Biochemist: A tyrosine flanked along its strand by a glutamate and an arginine marks this site on the flagellar protein FliL from Posidoniimonas.

The target sequence is: MTTSSTTRTAVAAAALLLPAAGCYDAAAMIERVRNDAIQSRLEEIDLGDFHVTLPRDETNSETTEVFVDVYGRAVRYRLADIETKLEEEDYSYRQNMLLAVRSTSNEELAEPGLGTLRKRLFEVVNTTLADTPVEQVGIEYIRLVRH

The starting minibinder, 64 residues long, is: MNEDEFDVESMTEDQFFRLMKKLHRKLRRLRESGKDPEAAARLYRVIVRLEKRFERAMARRAAQ

In silico complex, binder last:
């Protein structure tokens, strides 16, 4: 311990003393590395395809089918755990996602960014994932077929 | 990418959906990278044209 600490301290002190005159530059470099790491850490993950028929509402005689592809973004080191959790919870995850899409109103489907649907799906995904959450949920593609 | 590469007129709904999700994924990645906005614009036009072709094909099938 003492020998390792002294050796590390001597090397670290020498390295710190050299950049001490450029300590401001080192802080800027660390921040740049931190920002790049954050931006590069989010990876895409496939959250599944869902096909549901919406229930008719009281004012609409048409039947609407919804086809939607959902993706997420998560920290790279969580991807394997997320995929494992979704496989473990596959049936209940899929059922809850289908229910979330099925509960979507025509007003919500008309939203330019589908914000309400995305938020609802985000909540379902992260409830399933618990302590290994995704950071974001998006809709890659949605198709509505009215009959 | 060229819209003529795809025979959307012969596709089922499921086949077309799978194509569109792949193209929309590519478009999203192009837009997010910001590296080639002209490629993103070209891909968007391809997507729009494929959607129009598929809708016309579905309308023709429904009229038969």
């Amino acid at each position: 311990m003492t020998t390792s600490s002294t050796t590390r301290t001597a090397v670290a002190a020498a390295a710190l003393l050299l950049p001490a005159a450029g300590c401001y530059d080192a802080a800027a470099m660390i921040e740049r590395v931190r920002n790049d790491a954050i931006q590069s850490r989010l990876e895409e993950i496939d959250l599944g395809d869902f096909h549901v028929t919406l229930p008719r509402d009281e004012t609409n005689s048409e039947t609407t089918e919804v086809f939607v592809d959902v993706y997420g973004r998560a920290v790279r080191y969580r991807l394997a755990d997320i995929e494992t959790k979704l496989e473990e919870e596959d049936y209940s995850y899929r059922q809850n996602m289908l229910l979330a899409v099925r509960s979507t109103s025509n007003e919500e489907l008309a939203e330019p960014g589908l914000g309400t649907l995305r938020k609802r799906l985000f909540e379902v995904v992260n409830t399933t994932l618990a302590d290994t959450p995704v950071e974001q949920v998006g809709i890659e593609y949605i198709r509505l077929v009215r009959h | 990418m060229n819209e003529d590469e795809f025979d959307v007129e012969s596709m089922t709904e499921d086949q077309f959906f799978r194509l569109m999700k792949k193209l929309h994924r590519k478009l999203r990645r192009l837009r997010e990278s910001g590296k080639d906005p002209e490629a993103a614009a070209r891909l968007y036009r391809v997507i729009v044209r494929l959607e129009k072709r598929f809708e016309r094909a579905m309308a023709r099938r429904a009229a038969q």

Structural biologist: That is the target's Tyr141, between Glu140 and Arg143, on strands facing the binder's two helices. Every structure and effect we discuss is computed by prediction, not measured.

Biochemist: Do F17R and H24R together make the association less stable?

Structural biologist: Yes, far less stable, as predicted. In the binder's first helix, Phe17 packs against the target's Asp49, Phe67, Val68, Asp69 and Tyr141, and His24 against Glu140 and Tyr141. The arginine version finds no reliable placement. Long, charged side chains may suit these spots poorly, though either could be responsible.

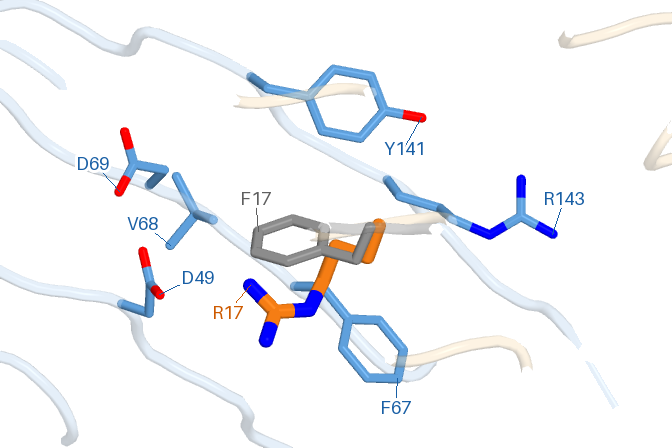
F17R overlaid on the earlier pose near target Phe67 and Tyr141, with the old side chain gray, the new orange and target residues blue. Dashes in these pictures mark polar contacts in a single prediction; the discussion ignores those that don't recur across predictions.

Biochemist: Does E13A with E51D hurt or help binding?

Structural biologist: It hurts, in the prediction. The binder's Glu13 loses its salt bridge to target Arg143, and alanine only grazes Phe67. Asp51, in the second helix, picks up a bridge to Arg143, apparently without compensating.

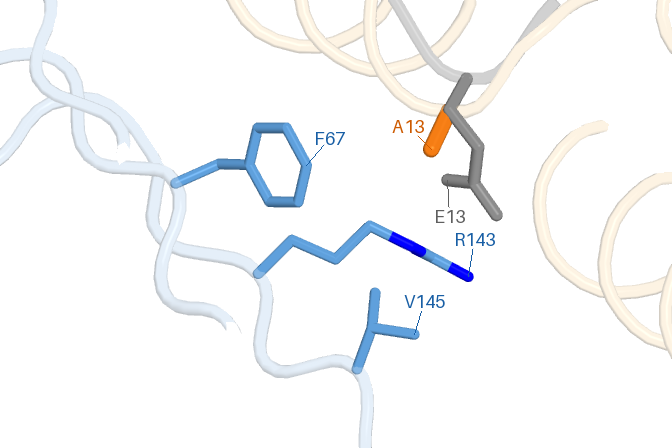
E13A beside target Phe67, Arg143 and Val145.

Biochemist: What follows from E13D with E51R?

Structural biologist: Decline, and a steep predicted one. No dependable pose emerges. Aspartate may be too short to reach the target's Arg143, or the binder's new Arg51 may repel it.

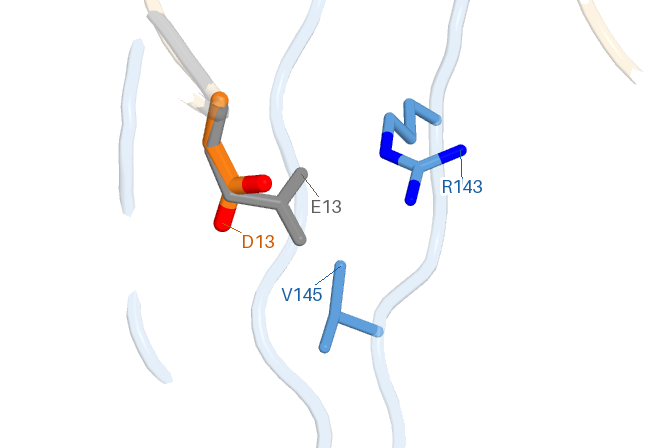
E13D overlaid on the earlier pose near target Arg143 and Val145.

Biochemist: Does R28E destabilize the complex?

Structural biologist: Yes, severely, by prediction. The binder's Arg28, in the first helix, bridges the target's Glu44 and Glu140 and rests on Tyr71. Glutamate leaves the pose uncertain, probably because repulsion from those acids outweighs any attraction to nearby Arg73.

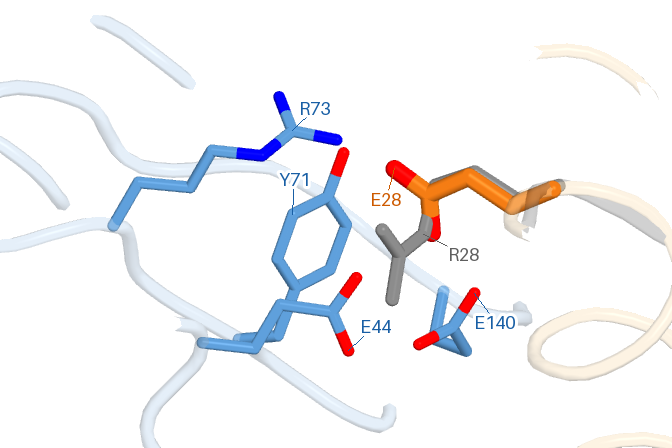
R28E overlaid on the earlier pose among target Glu44, Tyr71, Arg73 and Glu140.

Biochemist: Is R25Y a help or a hindrance?

Structural biologist: A major hindrance to predicted binding. Tyrosine keeps the packing and backbone hydrogen bond with target Glu140, but loses the salt bridges that binder Arg25 makes to Asp69 and Glu140. That suggests the charge matters.

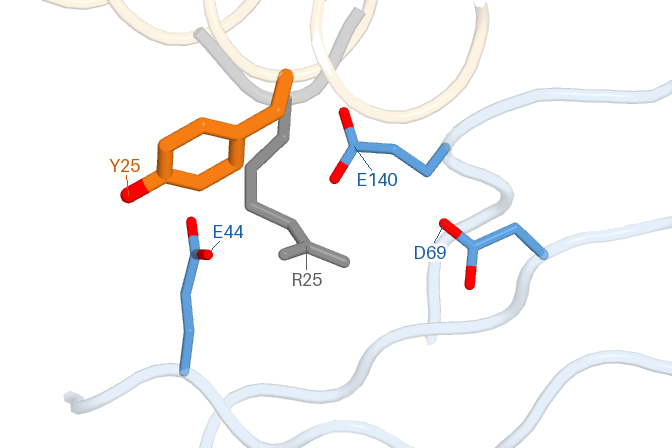
R25Y near target Glu44, Asp69 and Glu140.

Biochemist: A verdict on R25F with E55L?

Structural biologist: Decline, predicted to be large. The binder has no convincing placement. Both substitutions remove salt-bridging groups: Arg25 pairs with the target's acids, and Glu55, in the second helix, with its Arg143.

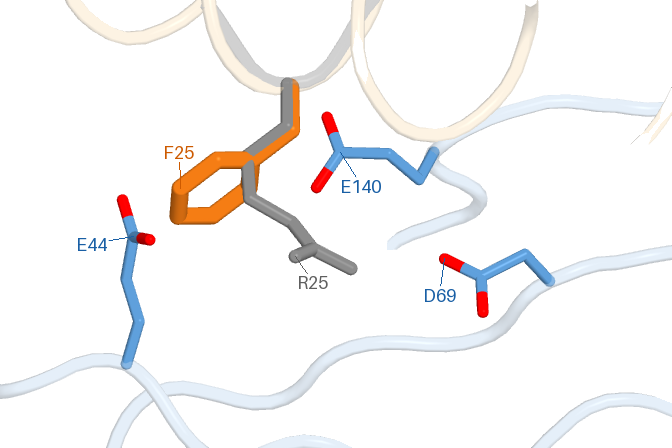
R25F overlaid on the earlier pose near target Asp69 and Glu140.

Biochemist: Is the association less stable with F17Y and H24T?

Structural biologist: Yes, much less in the model, and the pose is unreliable. The added hydroxyl may crowd the patch around target Phe67 and Val68, but this candidate cannot separate that from the change at binder position 24.

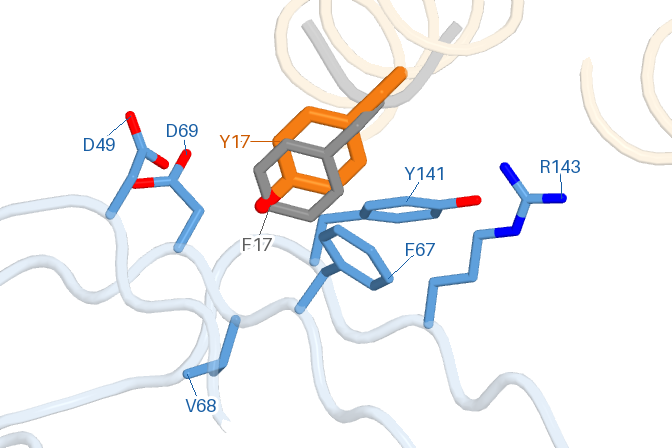
F17Y beside target Phe67, Val68 and Tyr141.

Biochemist: Do E13P and K35A hurt or help?

Structural biologist: They hurt predicted binding badly. Proline gives up the bridge to target Arg143 and may distort the first helix, while binder His24 stops packing on Glu140. Position 35, in a binder loop, has no lasting contact either way.

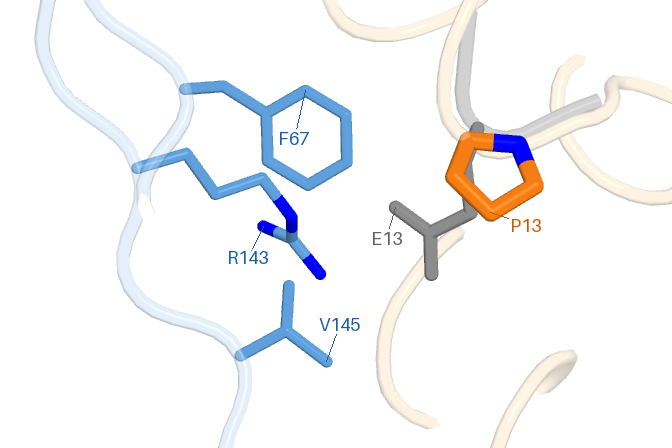
E13P beside target Phe67, Arg143 and Val145.

Biochemist: How would you sum up H24N with F54I?

Structural biologist: A predicted decline. The binder's Asn24 only brushes target Glu140 and Tyr141, and Ile54, in the second helix, loses the phenyl ring's packing on Arg143. A new hydrogen bond from binder Glu51 to Tyr141 seems insufficient to offset that.

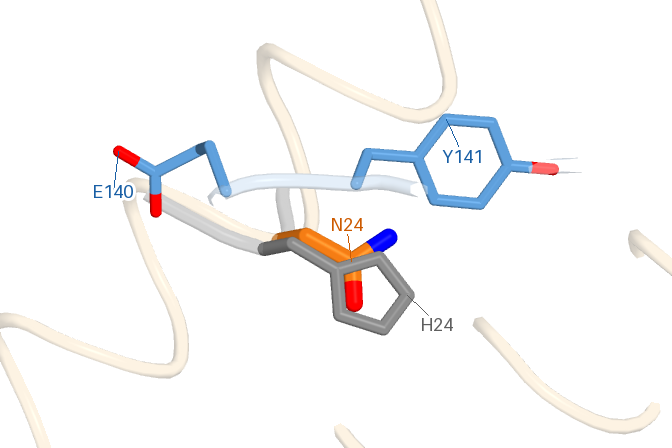
H24N beside target Glu140 and Tyr141.

Biochemist: Does E55Y loosen the association?

Structural biologist: Yes, greatly, the prediction says. A neutral ring cannot replace the binder's salt bridge to target Arg143, and no trustworthy pose remains. Lost charge and added bulk could both contribute.

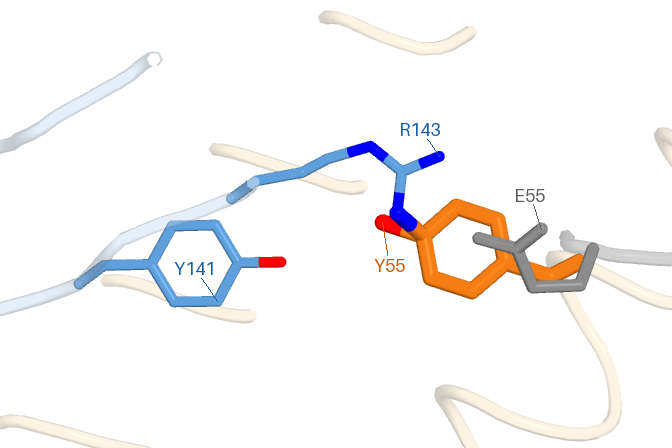
E55Y near target Tyr141 and Arg143.

Biochemist: Does T12N with H24T hurt or help?

Structural biologist: It helps predicted binding, making this the best design so far. The pose shifts: binder Thr24 hydrogen-bonds to the backbone of target Glu140 and packs on Tyr141, and binder Glu51 gains a hydrogen bond to Tyr141. Asn12, in a loop, has no steady contact, though it may contribute indirectly. Since threonine is accommodated here, F17Y becomes the likelier culprit in the earlier pairing.

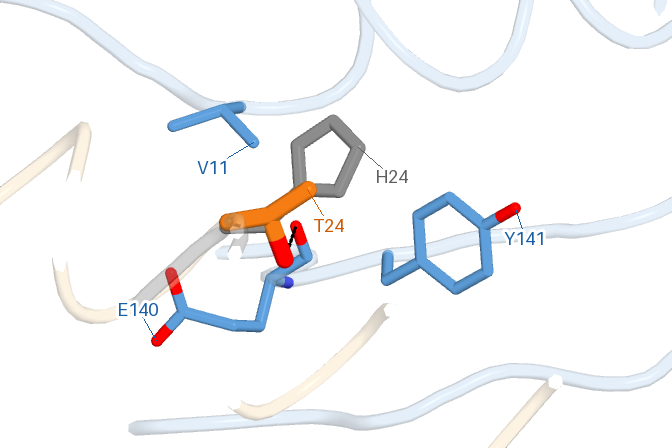
H24T near target Glu140 and Tyr141, with the old binder overlaid on the new pose.

Biochemist: On that background, what is the word for E13P alone?

Structural biologist: Decline, a sharp one in the model. The binder no longer settles convincingly, so proline is damaging without K35A. Losing the acid facing target Arg143 is a plausible cause, as is helix strain.

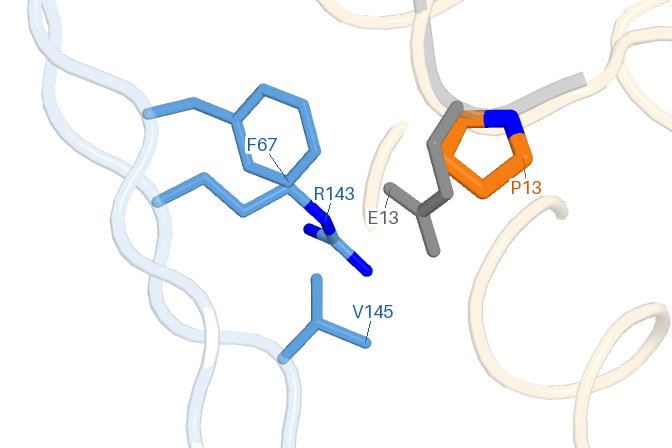
E13P near target Phe67 and Arg143.

Biochemist: Do E3Q and R29H make the association less stable?

Structural biologist: No, it is predicted to be more stable, and both carry forward. In the first helix, the binder's Arg29 salt bridge to target Glu44 gives way to a histidine that hydrogen-bonds and packs against it. That may be a snugger fit, but Gln3, in a loop without steady target contact, could share the credit.

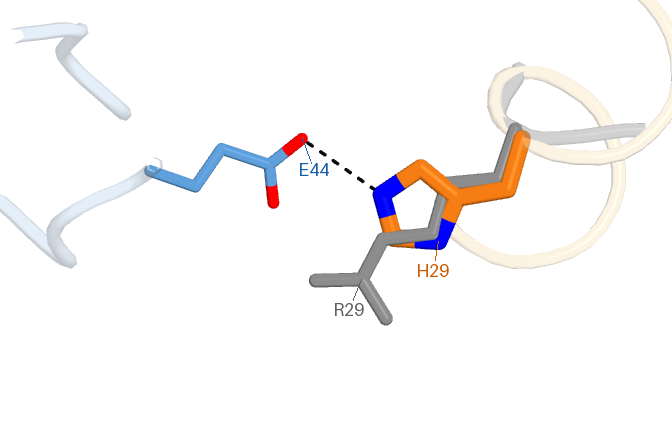
R29H beside target Glu44, with the old binder overlaid on the new pose.

Biochemist: Does D14R with E55D hurt or help?

Structural biologist: Neither: predicted binding is about the same, and the pair is not kept. Binder Asp55 still bridges target Arg143, suggesting a shorter acid suffices. Position 14, in the first helix, merely loses a glancing contact with Phe67.

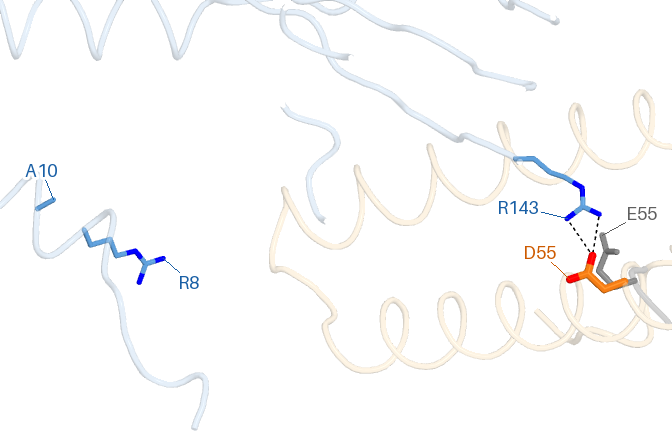
E55D near target Arg8, Ala10 and Arg143.

Biochemist: And T24A?

Structural biologist: Improvement, as computed, giving a new best design so far. The binder's Ala24 packs against target Ala14, Glu140 and Tyr141. Threonine's hydrogen bond disappears, as does binder Arg25's backbone bond to Glu140, so close fit seems to matter more here. Alanine also favors helices.

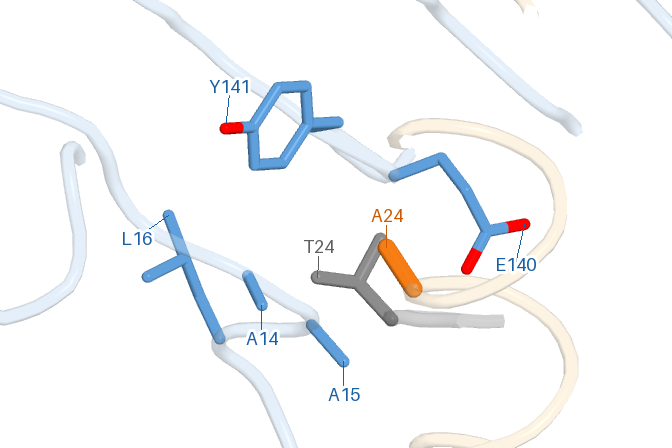
T24A among target Ala14, Glu140 and Tyr141.

Biochemist: Do R25V and R28Y weaken the association?

Structural biologist: Yes, drastically, by prediction. In the best design so far, binder Arg25 bridges target Asp46, while Arg28 bridges Glu44 and Glu140. Without them the placement is uncertain, consistent with this acidic patch needing positive partners.

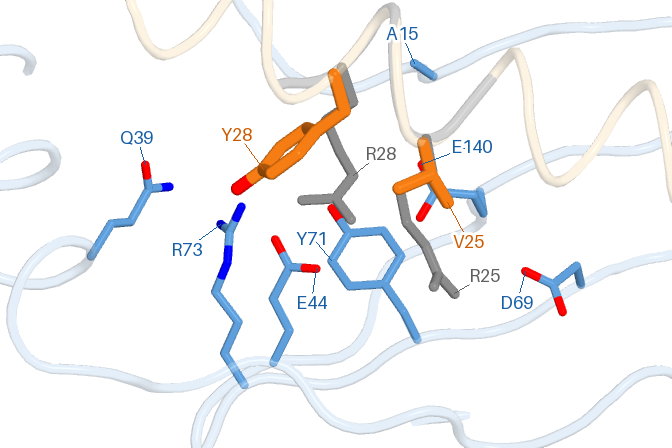
R25V and R28Y overlaid on the earlier pose near target Glu44, Asp69, Tyr71 and Glu140.

Biochemist: Does K21R hurt or help?

Structural biologist: It hurts in the model, and is not kept. The binder's Lys21, in the first helix, both bridges and packs on target Asp49 and Asp69. Arginine keeps the bridges but loses packing on Asp49, so its broader tip may fit less well.

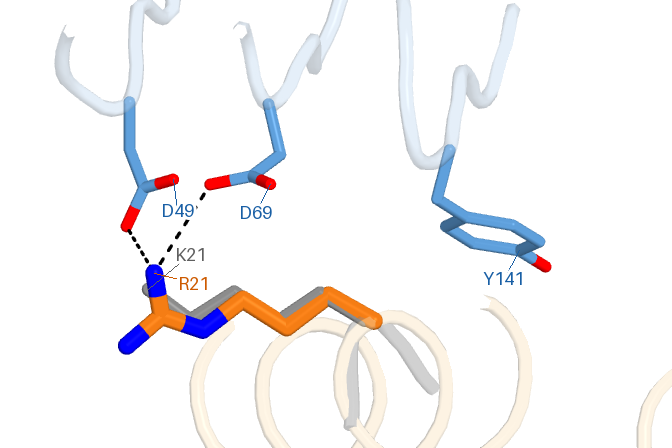
K21R beside target Asp49, Asp69 and Tyr141.

Biochemist: Which design comes out best overall?

Structural biologist: The one carrying E3Q, T12N, H24A and R29H relative to the start. Its predicted binding is far better, and its interface is modelled with confidence.

Its sequence is: MNQDEFDVESMNEDQFFRLMKKLARKLRHLRESGKDPEAAARLYRVIVRLEKRFERAMARRAAQ

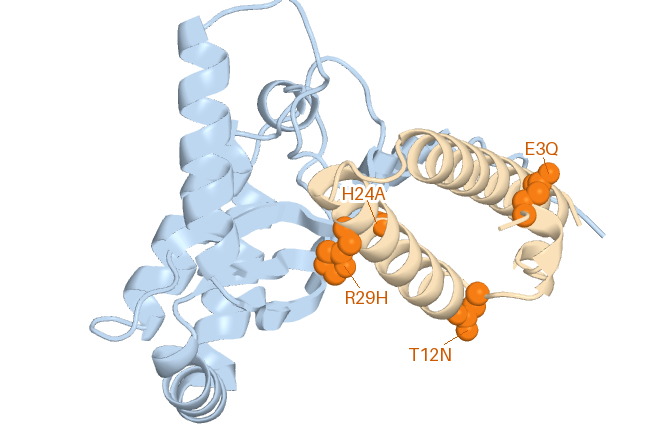
The final complex, with the target pale blue, the binder pale orange and side chains that differ from the start as orange spheres.

Biochemist: So what does this target want from a binder?

Structural biologist: The predictions favor a packed center with matched charges on either side. In the center, binder Phe17 lies against target Phe67, Val68 and Tyr141, with Met20 also on Tyr141 and a small residue, preferably alanine, at position 24.

Toward the target's acids, they favor lysine at 21 and arginines at 25 and 28. His29 against Glu44 also looks suitable, though it appears only alongside another substitution. Toward the target's Arg8 and Arg143, they favor glutamate at 13 and an acid at 55, with Phe54 packing on Arg143 and Glu51 hydrogen-bonding to Tyr141.

The changes to avoid, by these predictions, are proline at 13, arginine at 21, aromatics at 25 or 55, and a reversed charge at 28. Replacing Phe17 also looks risky, although that evidence comes only from paired substitutions.